Client: The target is a putative toxin-antitoxin system toxin component, PIN family, from Kroppenstedtia eburnea: MSENQFRVLVDTSALISAMLFRGESRKFLETILEKHRLVLSTFIISETSRVVAKKFPDQLGFWDRQLSQMSFELVYTPEDFSQLDLPQIRDENDLPILASAVISQPDLIVTGDKDFKSPEIQEYFAIYTPGEFLRFFESEE

The starting nanobody, numbered sequentially along its chain, is: QVQLVESGGGLVQAEGSLRLSCLVSGDTSGNGIYGWYRQAPGKQREFVARIVSVYSKRYADSVRGRFTISKDNSKKTLYLQMGSLQPEDTAVYYCRLLDEGDYWGQGTQVTVSS

Predicted structure:
Amino acid sequence: MSENQFRVLVDTSALISAMLFRGESRKFLETILEKHRLVLSTFIISETSRVVAKKFPDQLGFWDRQLSQMSFELVYTPEDFSQLDLPQIRDENDLPILASAVISQPDLIVTGDKDFKSPEIQEYFAIYTPGEFLRFFESEE
Amino acid sequence: QVQLVESGGGLVQAEGSLRLSCLVSGDTSGNGIYGWYRQAPGKQREFVARIVSVYSKRYADSVRGRFTISKDNSKKTLYLQMGSLQPEDTAVYYCRLLDEGDYWGQGTQVTVSS
């Protein structure tokens, strides 16, 4: 793995936005797929698929096809992560994403969720919004 | 304006240790990729180590197991702990920060005598 290739974990809402919609949110995912290594966990895949099936059912076939065509590193998130030493996070609904990050140990996490930008979490992980990711990594040579 | 200043270089005997420091001043985003590079006389600059976070460290094969990169965000300082030094580690060592810009320090000389 080259010094400029990063393993990038993408949270559920950022992944859905990038895959189903156009514009800036799509561009960050394309950069990861072209120049870096996308990391997804089993929780992220199942949760994104569940949300798409519920909120965007007409796009579920498209979602499944896009996901099957992408290259990514898959990490298993256990259903019970109470034995993991997790940093504190304000919203307990973010715990499975945090567990996915602790297990996969990515170089970067892309999320729009401000709760990940706490000092406690940033001690362990580099956190970027999709916009920040593009600004920092868009023009890598 | 971001500035990087290395320190801690010097002359050391083989099998010895040194700790390099890189003080970062100016406005940074709080994110960033910090690294150490080195350049021996007559050679191209080469990668030594980089750190993004506690969980994201990478080393050149030639230094793995002997060198440790770390940072202290409260002191705005990047470190390179070098152990089991050999004459082949003799070089000018540079720190680098990639943070909305690509910043380099002036370098610090490390000389390892046999």
């Amino acid at each position: 793995m080259s010094e400029n290739q990063f393993r990038v974990l993408v949270d559920t809402s950022a992944l859905i936005s990038a895959m189903l919609f156009r514009g800036e949110s799509r561009k960050f995912l394309e950069t990861i797929l072209e120049k870096h290594r996308l990391v997804l966990s089993t929780f992220i895949i199942s949760e994104t698929s569940r949300v798409v099936a519920k909120k965007f059912p007409d796009q579920l076939g498209f979602w499944d096809r896009q996901l099957s065509q992408m290259s990514f590193e898959l990490v298993y998130t256990p259903e019970d992560f109470s034995q993991l030493d997790l940093p504190q996070i304000r919203d307990e609904n973010d715990l499975p994403i945090l567990a996915s990050a602790v297990i996969s140990q990515p170089d970067l996490i892309v999320t729009g969720d401000k709760d990940f930008k706490s000092p406690e979490i940033q001690e362990y992980f580099a956190i970027y919004t999709p916009g920040e990711f593009l600004r920092f990594f868009e023009s890598e040579e | 304006q971001v500035q990087l200043v290395e320190s801690g270089g010097g002359l050391v005997q083989a099998e010895g240790s040194l700790r390099l420091s890189c003080l970062v001043s100016g406005d940074t985003s709080g994110n960033g990729i910090y690294g150490w590079y080195r350049q021996a006389p007559g050679k191209q600059r080469e990668f030594v180590a980089r750190i993004v976070s506690v969980y994201s460290k990478r080393y050149a094969d030639s230094v793995r197991g002997r060198f440790t990169i770390s940072k202290d965000n409260s002191k705005k300082t990047l470190y390179l702990q070098m152990g089991s030094l050999q004459p082949e580690d003799t070089a000018v060592y540079y720190c680098r920060l990639l943070d909305e810009g690509d910043y380099w320090g002036q370098g610090t000389q490390v000389t390892v005598s046999s």

Consultant: All structures and changes in binding here are predictions, not measurements.

Client: Is Val54Ile/Glu100Asp something I'd regret ordering, binding-wise?

Consultant: Not really; predicted binding is about unchanged. In CDR2, Ile54 rests against target Tyr124, which valine only grazes. In CDR3, the shorter Asp100 keeps glutamate's salt bridge to target Arg135 and its contact with Phe136. The starting design remains the running best.

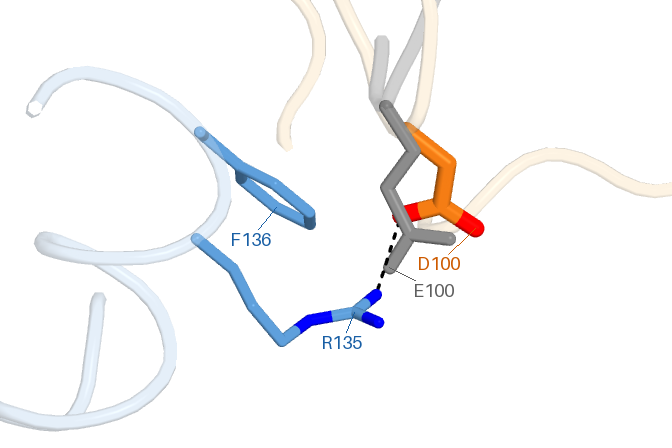
Glu100Asp beside target Arg135 and Phe136, with the old side chain gray, the new one orange and target residues blue. Dashes in these pictures mark polar contacts in a single prediction; the text follows the consensus of the predictions, so the two can differ.

Client: Could you tell me whether Ser29Phe/Tyr55Ser makes this a weaker binder?

Consultant: Yes, it is predicted to be weaker, with no reliable binding geometry. Ser29 in CDR1 only brushes target Phe136, whereas Tyr55 in CDR2 lies against target Gln105, Tyr124 and Phe125. Losing that broad aromatic surface is a plausible cause, though the added phenylalanine may contribute.

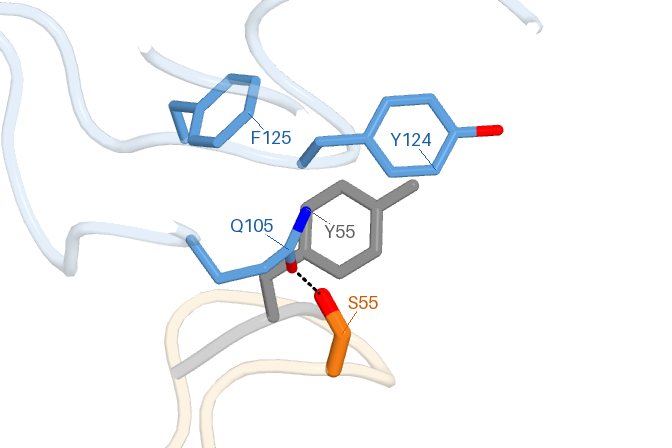
Tyr55Ser with target Gln105, Tyr124 and Phe125.

Client: What's the binding outcome of Gly32Val/Asp99Leu?

Consultant: No meaningful predicted shift. Gly32 in CDR1 skims target Tyr128, and valine finds no consistent partner. Position 99 in CDR3 hardly reaches target Phe136 as either aspartate or leucine. Extra hydrophobic surface presumably earns little unless it gets buried.

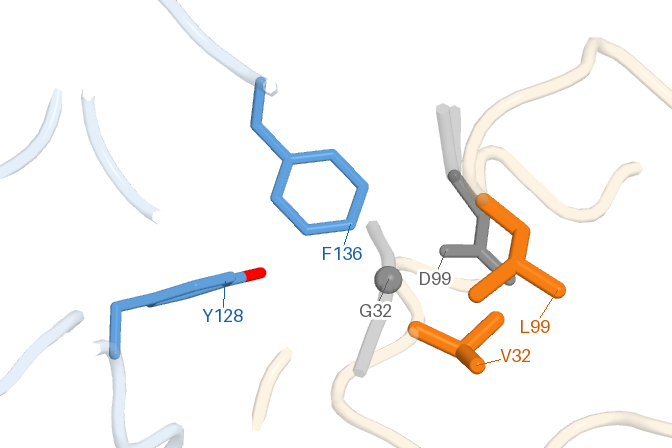
Gly32Val/Asp99Leu near target Tyr128 and Phe136.

Client: What happens to binding when the binder carries Ser56Arg/Arg58Ser?

Consultant: It is predicted to deteriorate sharply, and the complex becomes uncertain. Both CDR2 residues normally engage target Asp107, Ser56 by a hydrogen bond and Arg58 by a salt bridge. Arg58 also touches target Met1 and hydrogen-bonds to the backbone of Ser2 and Gln5. The swap preserves net charge, so placement seems to matter.

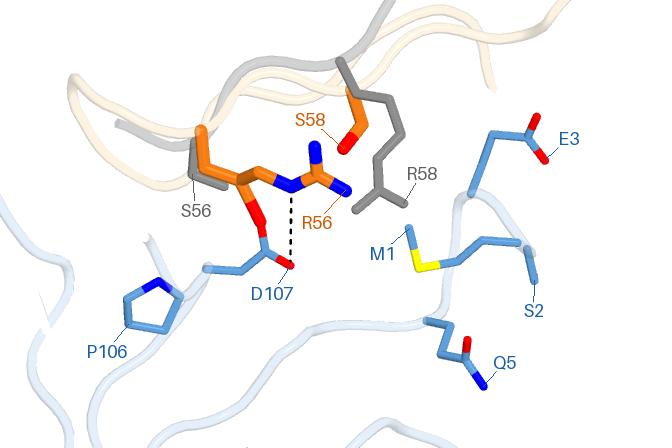
Ser56Arg/Arg58Ser with target Met1, Ser2, Gln5 and Asp107.

Client: Would Ser53Leu/Tyr55Phe/Glu100Ser disrupt binding?

Consultant: Yes, severely, according to the prediction, which yields no dependable complex. Ser53 in CDR2 hydrogen-bonds to the backbone of target Tyr124 and sits against Phe125, where leucine may be too bulky. The mutant also gives up Tyr55's hydroxyl and the charge that pairs with target Arg135, so the blame can't be assigned.

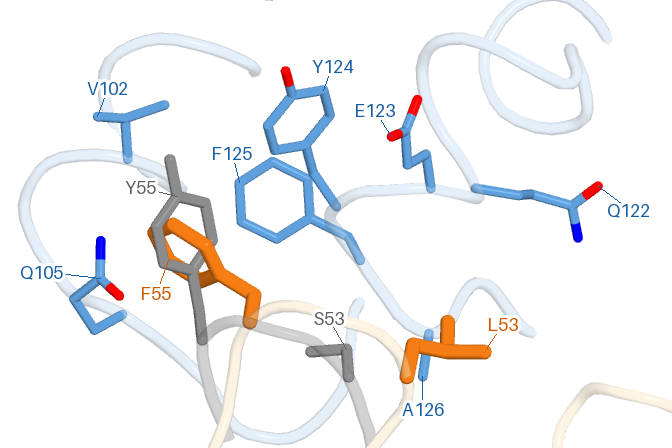
Ser53Leu/Tyr55Phe beside target Gln105, Tyr124 and Phe125.

Client: Would I regret ordering Tyr55Ile/Arg58Tyr?

Consultant: Probably; predicted binding is much worse, with no trustworthy placement. Isoleucine lacks the flat ring that Tyr55 lays against target Tyr124 and Phe125, and tyrosine at 58 cannot form arginine's salt bridge with target Asp107. Either loss could matter.

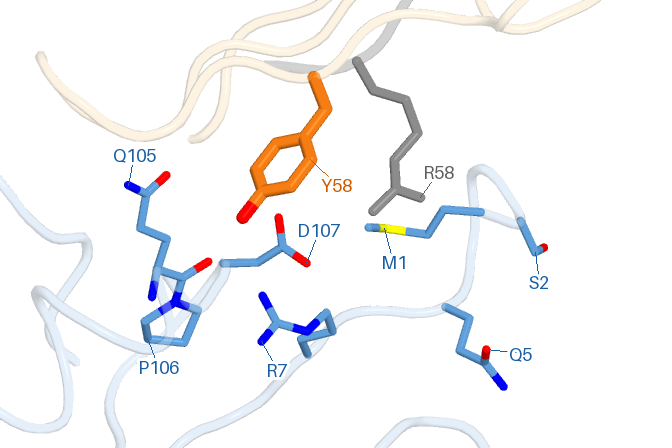
Arg58Tyr with target Met1, Ser2, Gln5 and Asp107.

Client: I was wondering whether Gly32Val/Tyr55Val weakens the binder.

Consultant: Yes, it is predicted to be far weaker, and its position on the target is unresolved. Gly32Val is tolerated alongside Asp99Leu, so suspicion falls on Tyr55Val. A short, branched side chain probably cannot cover target Gln105, Tyr124 and Phe125 as tyrosine does.

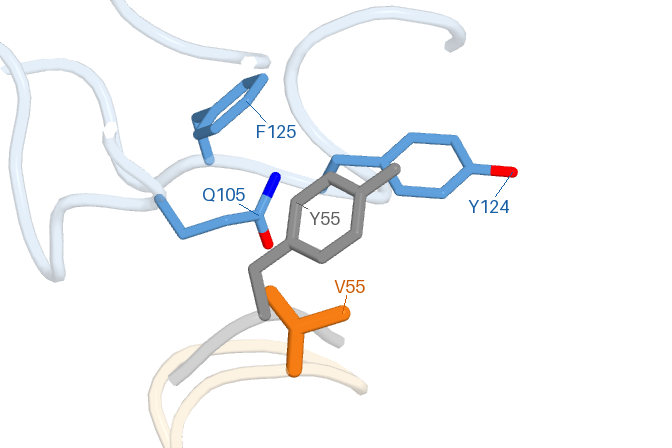
Tyr55Val with target Gln105, Tyr124 and Phe125.

Client: What's the outcome of Asn31Ile/Val52Leu/Val54Ile?

Consultant: A predicted improvement. In CDR1, Asn31 touches target Tyr128 and hydrogen-bonds to the Ile127 backbone. Ile31 instead bonds to Tyr128 through its own backbone and spreads across Tyr128 and helix residues Glu132 and Phe136. In CDR2, Leu52 nestles against target Phe6, Leu108, Ala126 and Phe137, where valine makes glancing contact at most, and Ile54 reaches target Tyr124.

Fuller burial of nonpolar surface likely outweighs the loss of binder Glu100's contacts with target Arg135 and Phe136, though no substitution is isolated. All three carry forward into the new running best.

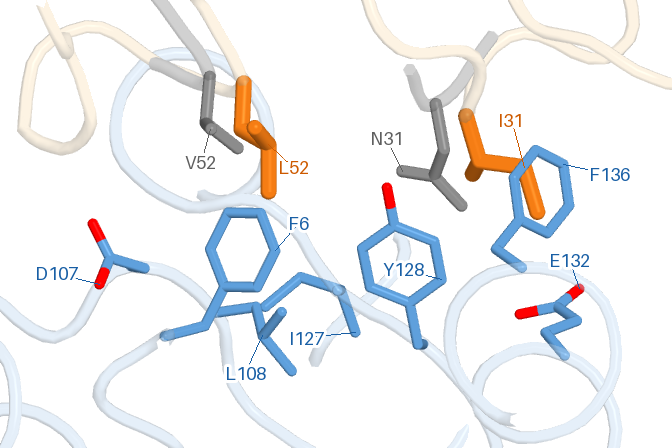
Asn31Ile/Val52Leu among target Phe6, Leu108, Tyr128, Glu132 and Phe136.

Client: What happens to binding with Tyr55Met/Ser56Ile/Leu98Glu?

Consultant: It probably falls steeply from the new running best, and no convincing complex emerges. Methionine replaces the ring at 55, isoleucine removes Ser56's hydrogen bond to target Asp107, and glutamate puts a charge in CDR3 where Leu98 grazes target Phe136. Each could be costly.

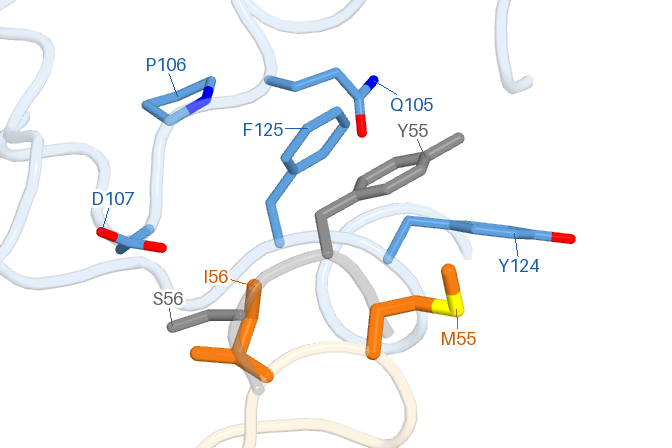
Tyr55Met/Ser56Ile near target Asp107, Tyr124 and Phe125.

Client: Would Ile33Leu/Tyr55Asn/Asp99Thr disrupt binding?

Consultant: Yes, the predicted disruption is large, leaving the geometry in doubt. Ile33 in CDR1 leans on target Phe137, and leucine changes that shape, while Asp99 is peripheral. Small, polar asparagine seems a poor substitute for Tyr55's ring, in keeping with the other mutants that replace it.

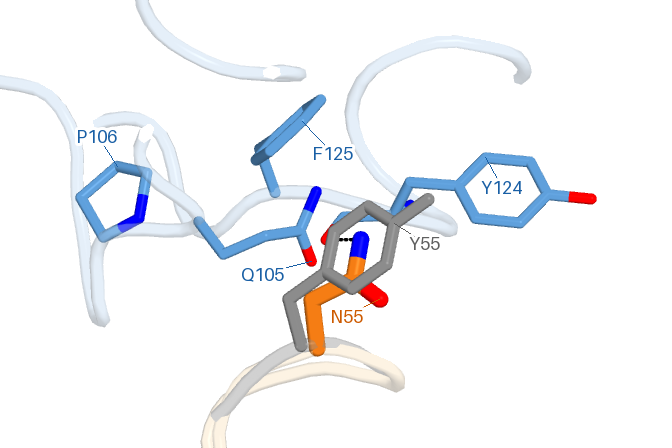
Tyr55Asn with target Gln105, Tyr124 and Phe125.

Client: Is Arg50Lys/Ile54Thr/Asp99Ser an order I'd regret?

Consultant: Probably; predicted binding gets worse, despite new polar contacts. Arg50 in CDR2 has little contact in the running best, while Lys50 hydrogen-bonds to target Asn4 and pairs with Glu140. Thr54 trades packing on target Tyr124 for a hydrogen bond to the Glu123 backbone, and Ser99 stays marginal.

The backbone bond to target Tyr128 moves from binder Ile31 to Gly32, and binder Glu100 regains target Arg135. The contacts don't readily explain the decline, though exposed polar pairs may be worth less than the lost packing.

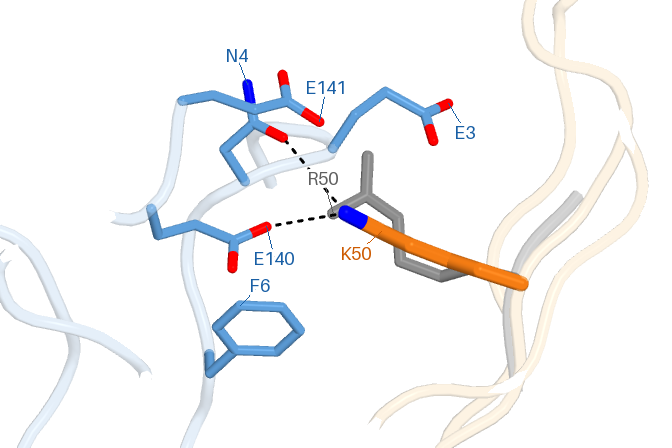
Arg50Lys near target Glu3, Asn4, Phe6 and Glu140.

Client: Might Ile31Thr/Gly32Ala/Arg58Lys make it a weaker binder?

Consultant: Yes, weaker in the prediction. Thr31 keeps isoleucine's contacts with target Tyr128 and Phe136 but loses Glu132, and Ala32 has no stable partner. Lys58 turns to target Glu3, abandoning arginine's bonds to Asp107 and the Gln5 backbone. Lysine's single charged group may be unable to span both.

Binder Phe47 also leaves target Glu3 and binder Leu52 leaves target Leu108, although binder Asn73 gains a hydrogen bond to target Glu123.

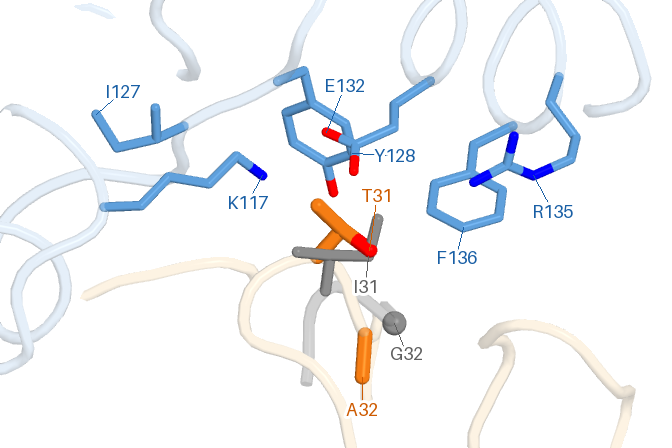
Ile31Thr/Gly32Ala near target Tyr128, Glu132 and Phe136.

Client: What's the binding outcome of Ser53Gly/Ser56Gly?

Consultant: A predicted reduction. Gly53 loses serine's hydrogen bond to target Tyr124 and its packing on Phe125, while Gly56 scarcely meets target Asp107. Binder Tyr55 also slips off target Tyr124. The glycines probably leave gaps and make CDR2 too flexible.

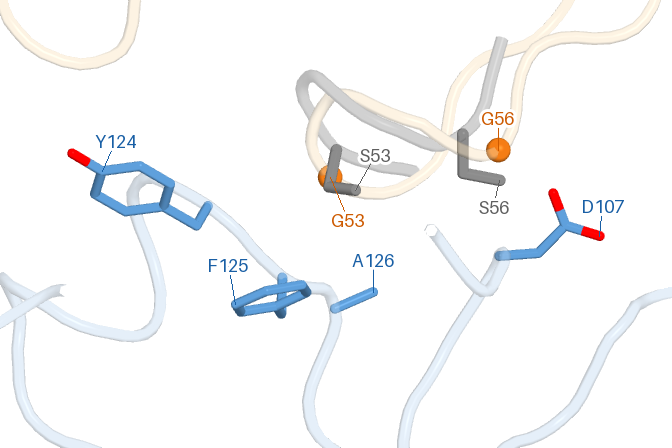
Ser53Gly/Ser56Gly beside target Asp107, Tyr124, Phe125 and Ala126.

Client: What happens when the binder carries Ile31Trp/Arg50Ser/Arg58Asn?

Consultant: Predicted binding drops heavily, with no credible arrangement of the chains. Tryptophan may overfill the space Ile31 occupies against target Tyr128, Glu132 and Phe136. Removing both arginines also strips positive charge from beside target Glu3 and Asp107, including Arg58's salt bridge.

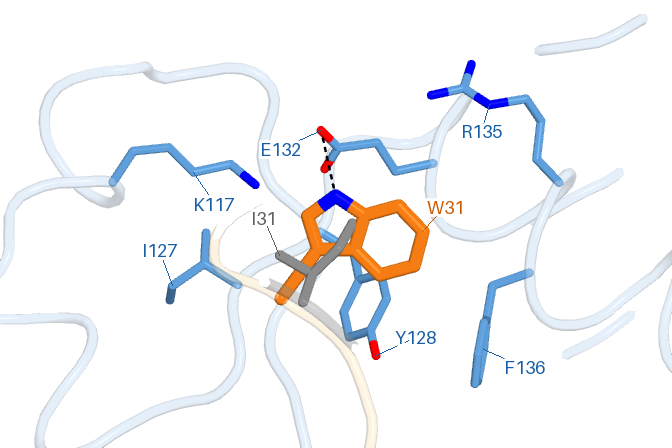
Ile31Trp with target Tyr128, Glu132 and Phe136.

Client: Would Ser53Phe/Ser56His/Leu98Ala disrupt binding?

Consultant: Yes, badly, as modelled, and the binder finds no well-defined position. Rings replace two small serines lying close to target Tyr124, Phe125 and Asp107, so crowding is a reasonable guess. Leu98 contributes little direct contact, although shortening it could affect the binder itself.

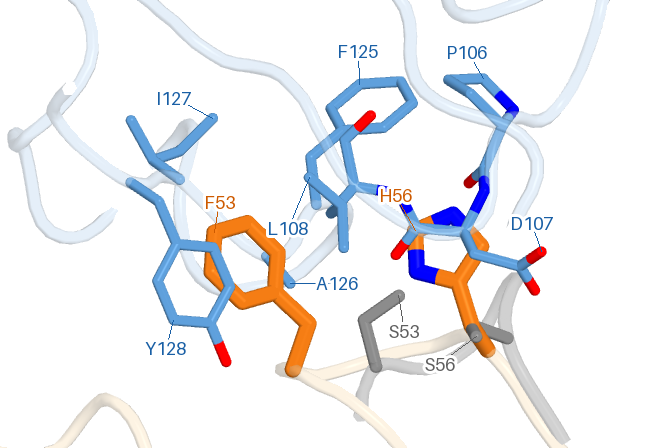
Ser53Phe/Ser56His laid onto the earlier design's pose, near target Asp107, Phe125 and Ala126.

Client: Would I regret Ile31Asn/Leu52Met/Ser53Trp, binding-wise?

Consultant: Probably; binding is expected to be far worse, and the modelled complex is unreliable. Restoring Asn31 likely gives back isoleucine's wider packing, and methionine is more flexible than Leu52 in the hydrophobic patch around target Phe6 and Leu108. Tryptophan at 53 again puts bulk where serine fits against the target backbone.

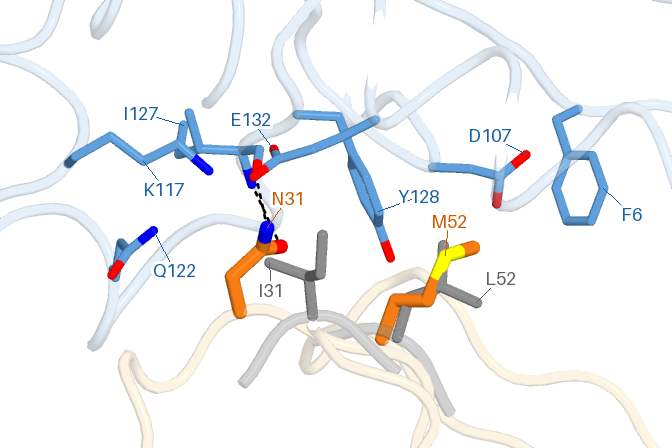
Leu52Met/Ile31Asn near target Phe6, Ile127, Tyr128 and Glu132.

Client: Could you tell me if Arg50Gly/Ser53Tyr/Arg58Leu weakens binding?

Consultant: Yes, greatly, in a prediction that settles on no clear complex. Gly50 removes a charge near target Glu3, and Leu58 can offer neither arginine's salt bridge to target Asp107 nor its hydrogen bond to Gln5. Tyr53 may also crowd target Tyr124 and Phe125. The effects can't be separated.

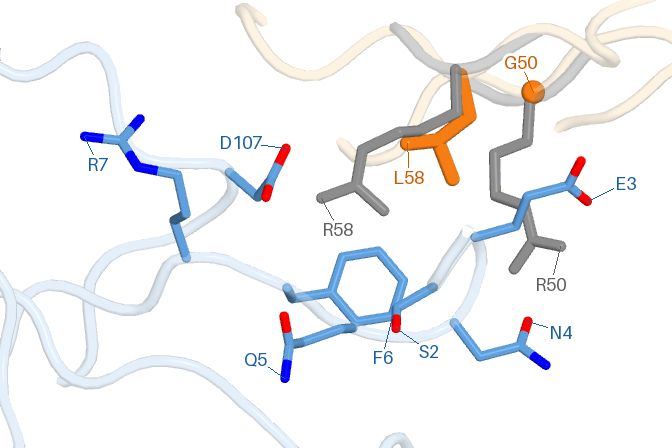
Arg58Leu/Arg50Gly laid onto the earlier design's pose, near target Glu3, Gln5, Phe6 and Asp107.

Client: What's the binding outcome of Ser53Ala/Glu100Asp?

Consultant: An improvement is predicted. Ala53 gives up serine's hydrogen bond but fits against target Tyr124, Phe125 and Ala126, suggesting that compact packing matters more here than a hydroxyl. Asp100 forms a salt bridge with target Arg135, which Glu100 doesn't hold in the running best. Glu100Asp brings no gain in its earlier pairing with Val54Ile, but the background differs, so neither substitution gets sole credit.

Elsewhere, binder Tyr37 hydrogen-bonds to target Glu3, binder Arg50 pairs with target Asp107, and binder Leu52 shifts from target Leu108 to Tyr128. Binder Tyr55 lets go of target Gln105, and binder Ser56 loses its bond to the Asp107 side chain. Both substitutions are kept.

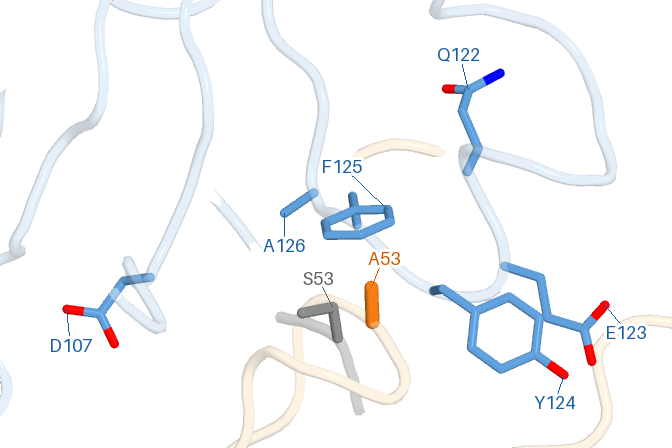
Ser53Ala against target Tyr124, Phe125 and Ala126.

Client: Which design is best overall?

Consultant: The one carrying Asn31Ile/Val52Leu/Ser53Ala/Val54Ile/Glu100Asp. It is predicted to bind far better than the start, with a confidently modelled interface. Its sequence is: QVQLVESGGGLVQAEGSLRLSCLVSGDTSGIGIYGWYRQAPGKQREFVARILAIYSKRYADSVRGRFTISKDNSKKTLYLQMGSLQPEDTAVYYCRLLDDGDYWGQGTQVTVSS

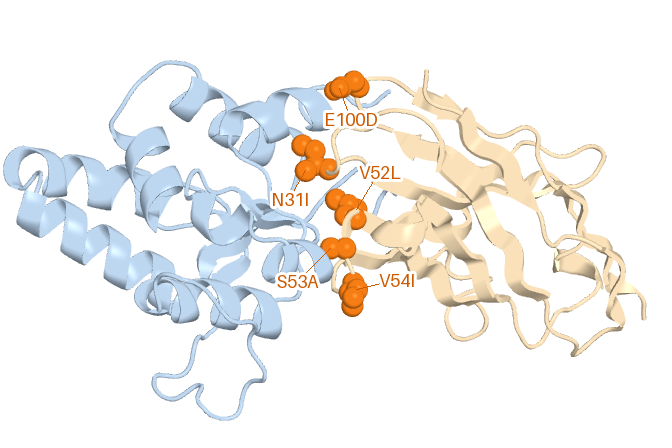
The whole final complex, with the target pale blue, the binder pale orange and side chains that differ from the start as orange spheres.

Client: What does this target want from a binder?

Consultant: The predictions favor close nonpolar packing along target residues 123 to 128 and the helix bearing Phe136 and Phe137. Binder Ile31 and Ile33 cover the helix, with Ile31 also meeting Tyr128. CDR2 carries most of the rest: leucine at 52, a small side chain such as alanine at 53, isoleucine at 54 and tyrosine at 55. Positions 54 and 55 also make backbone-to-backbone hydrogen bonds with target Glu123 and Tyr124.

Around this core, the predictions favor a small, polar Ser56 against target Asp107, Arg50 to pair with that aspartate, Arg58 to hold the backbone of the target's N-terminus, and Asp100 opposite target Arg135. Framework residues Tyr37 and Phe47 meet target Glu3, while binder positions 32 and 99 seem to offer little.

They disfavor replacing Tyr55 or Arg58, putting bulk at 53 or 56, and stripping both of those positions to glycine. Because every mutant combines substitutions, these are recurring patterns rather than isolated effects.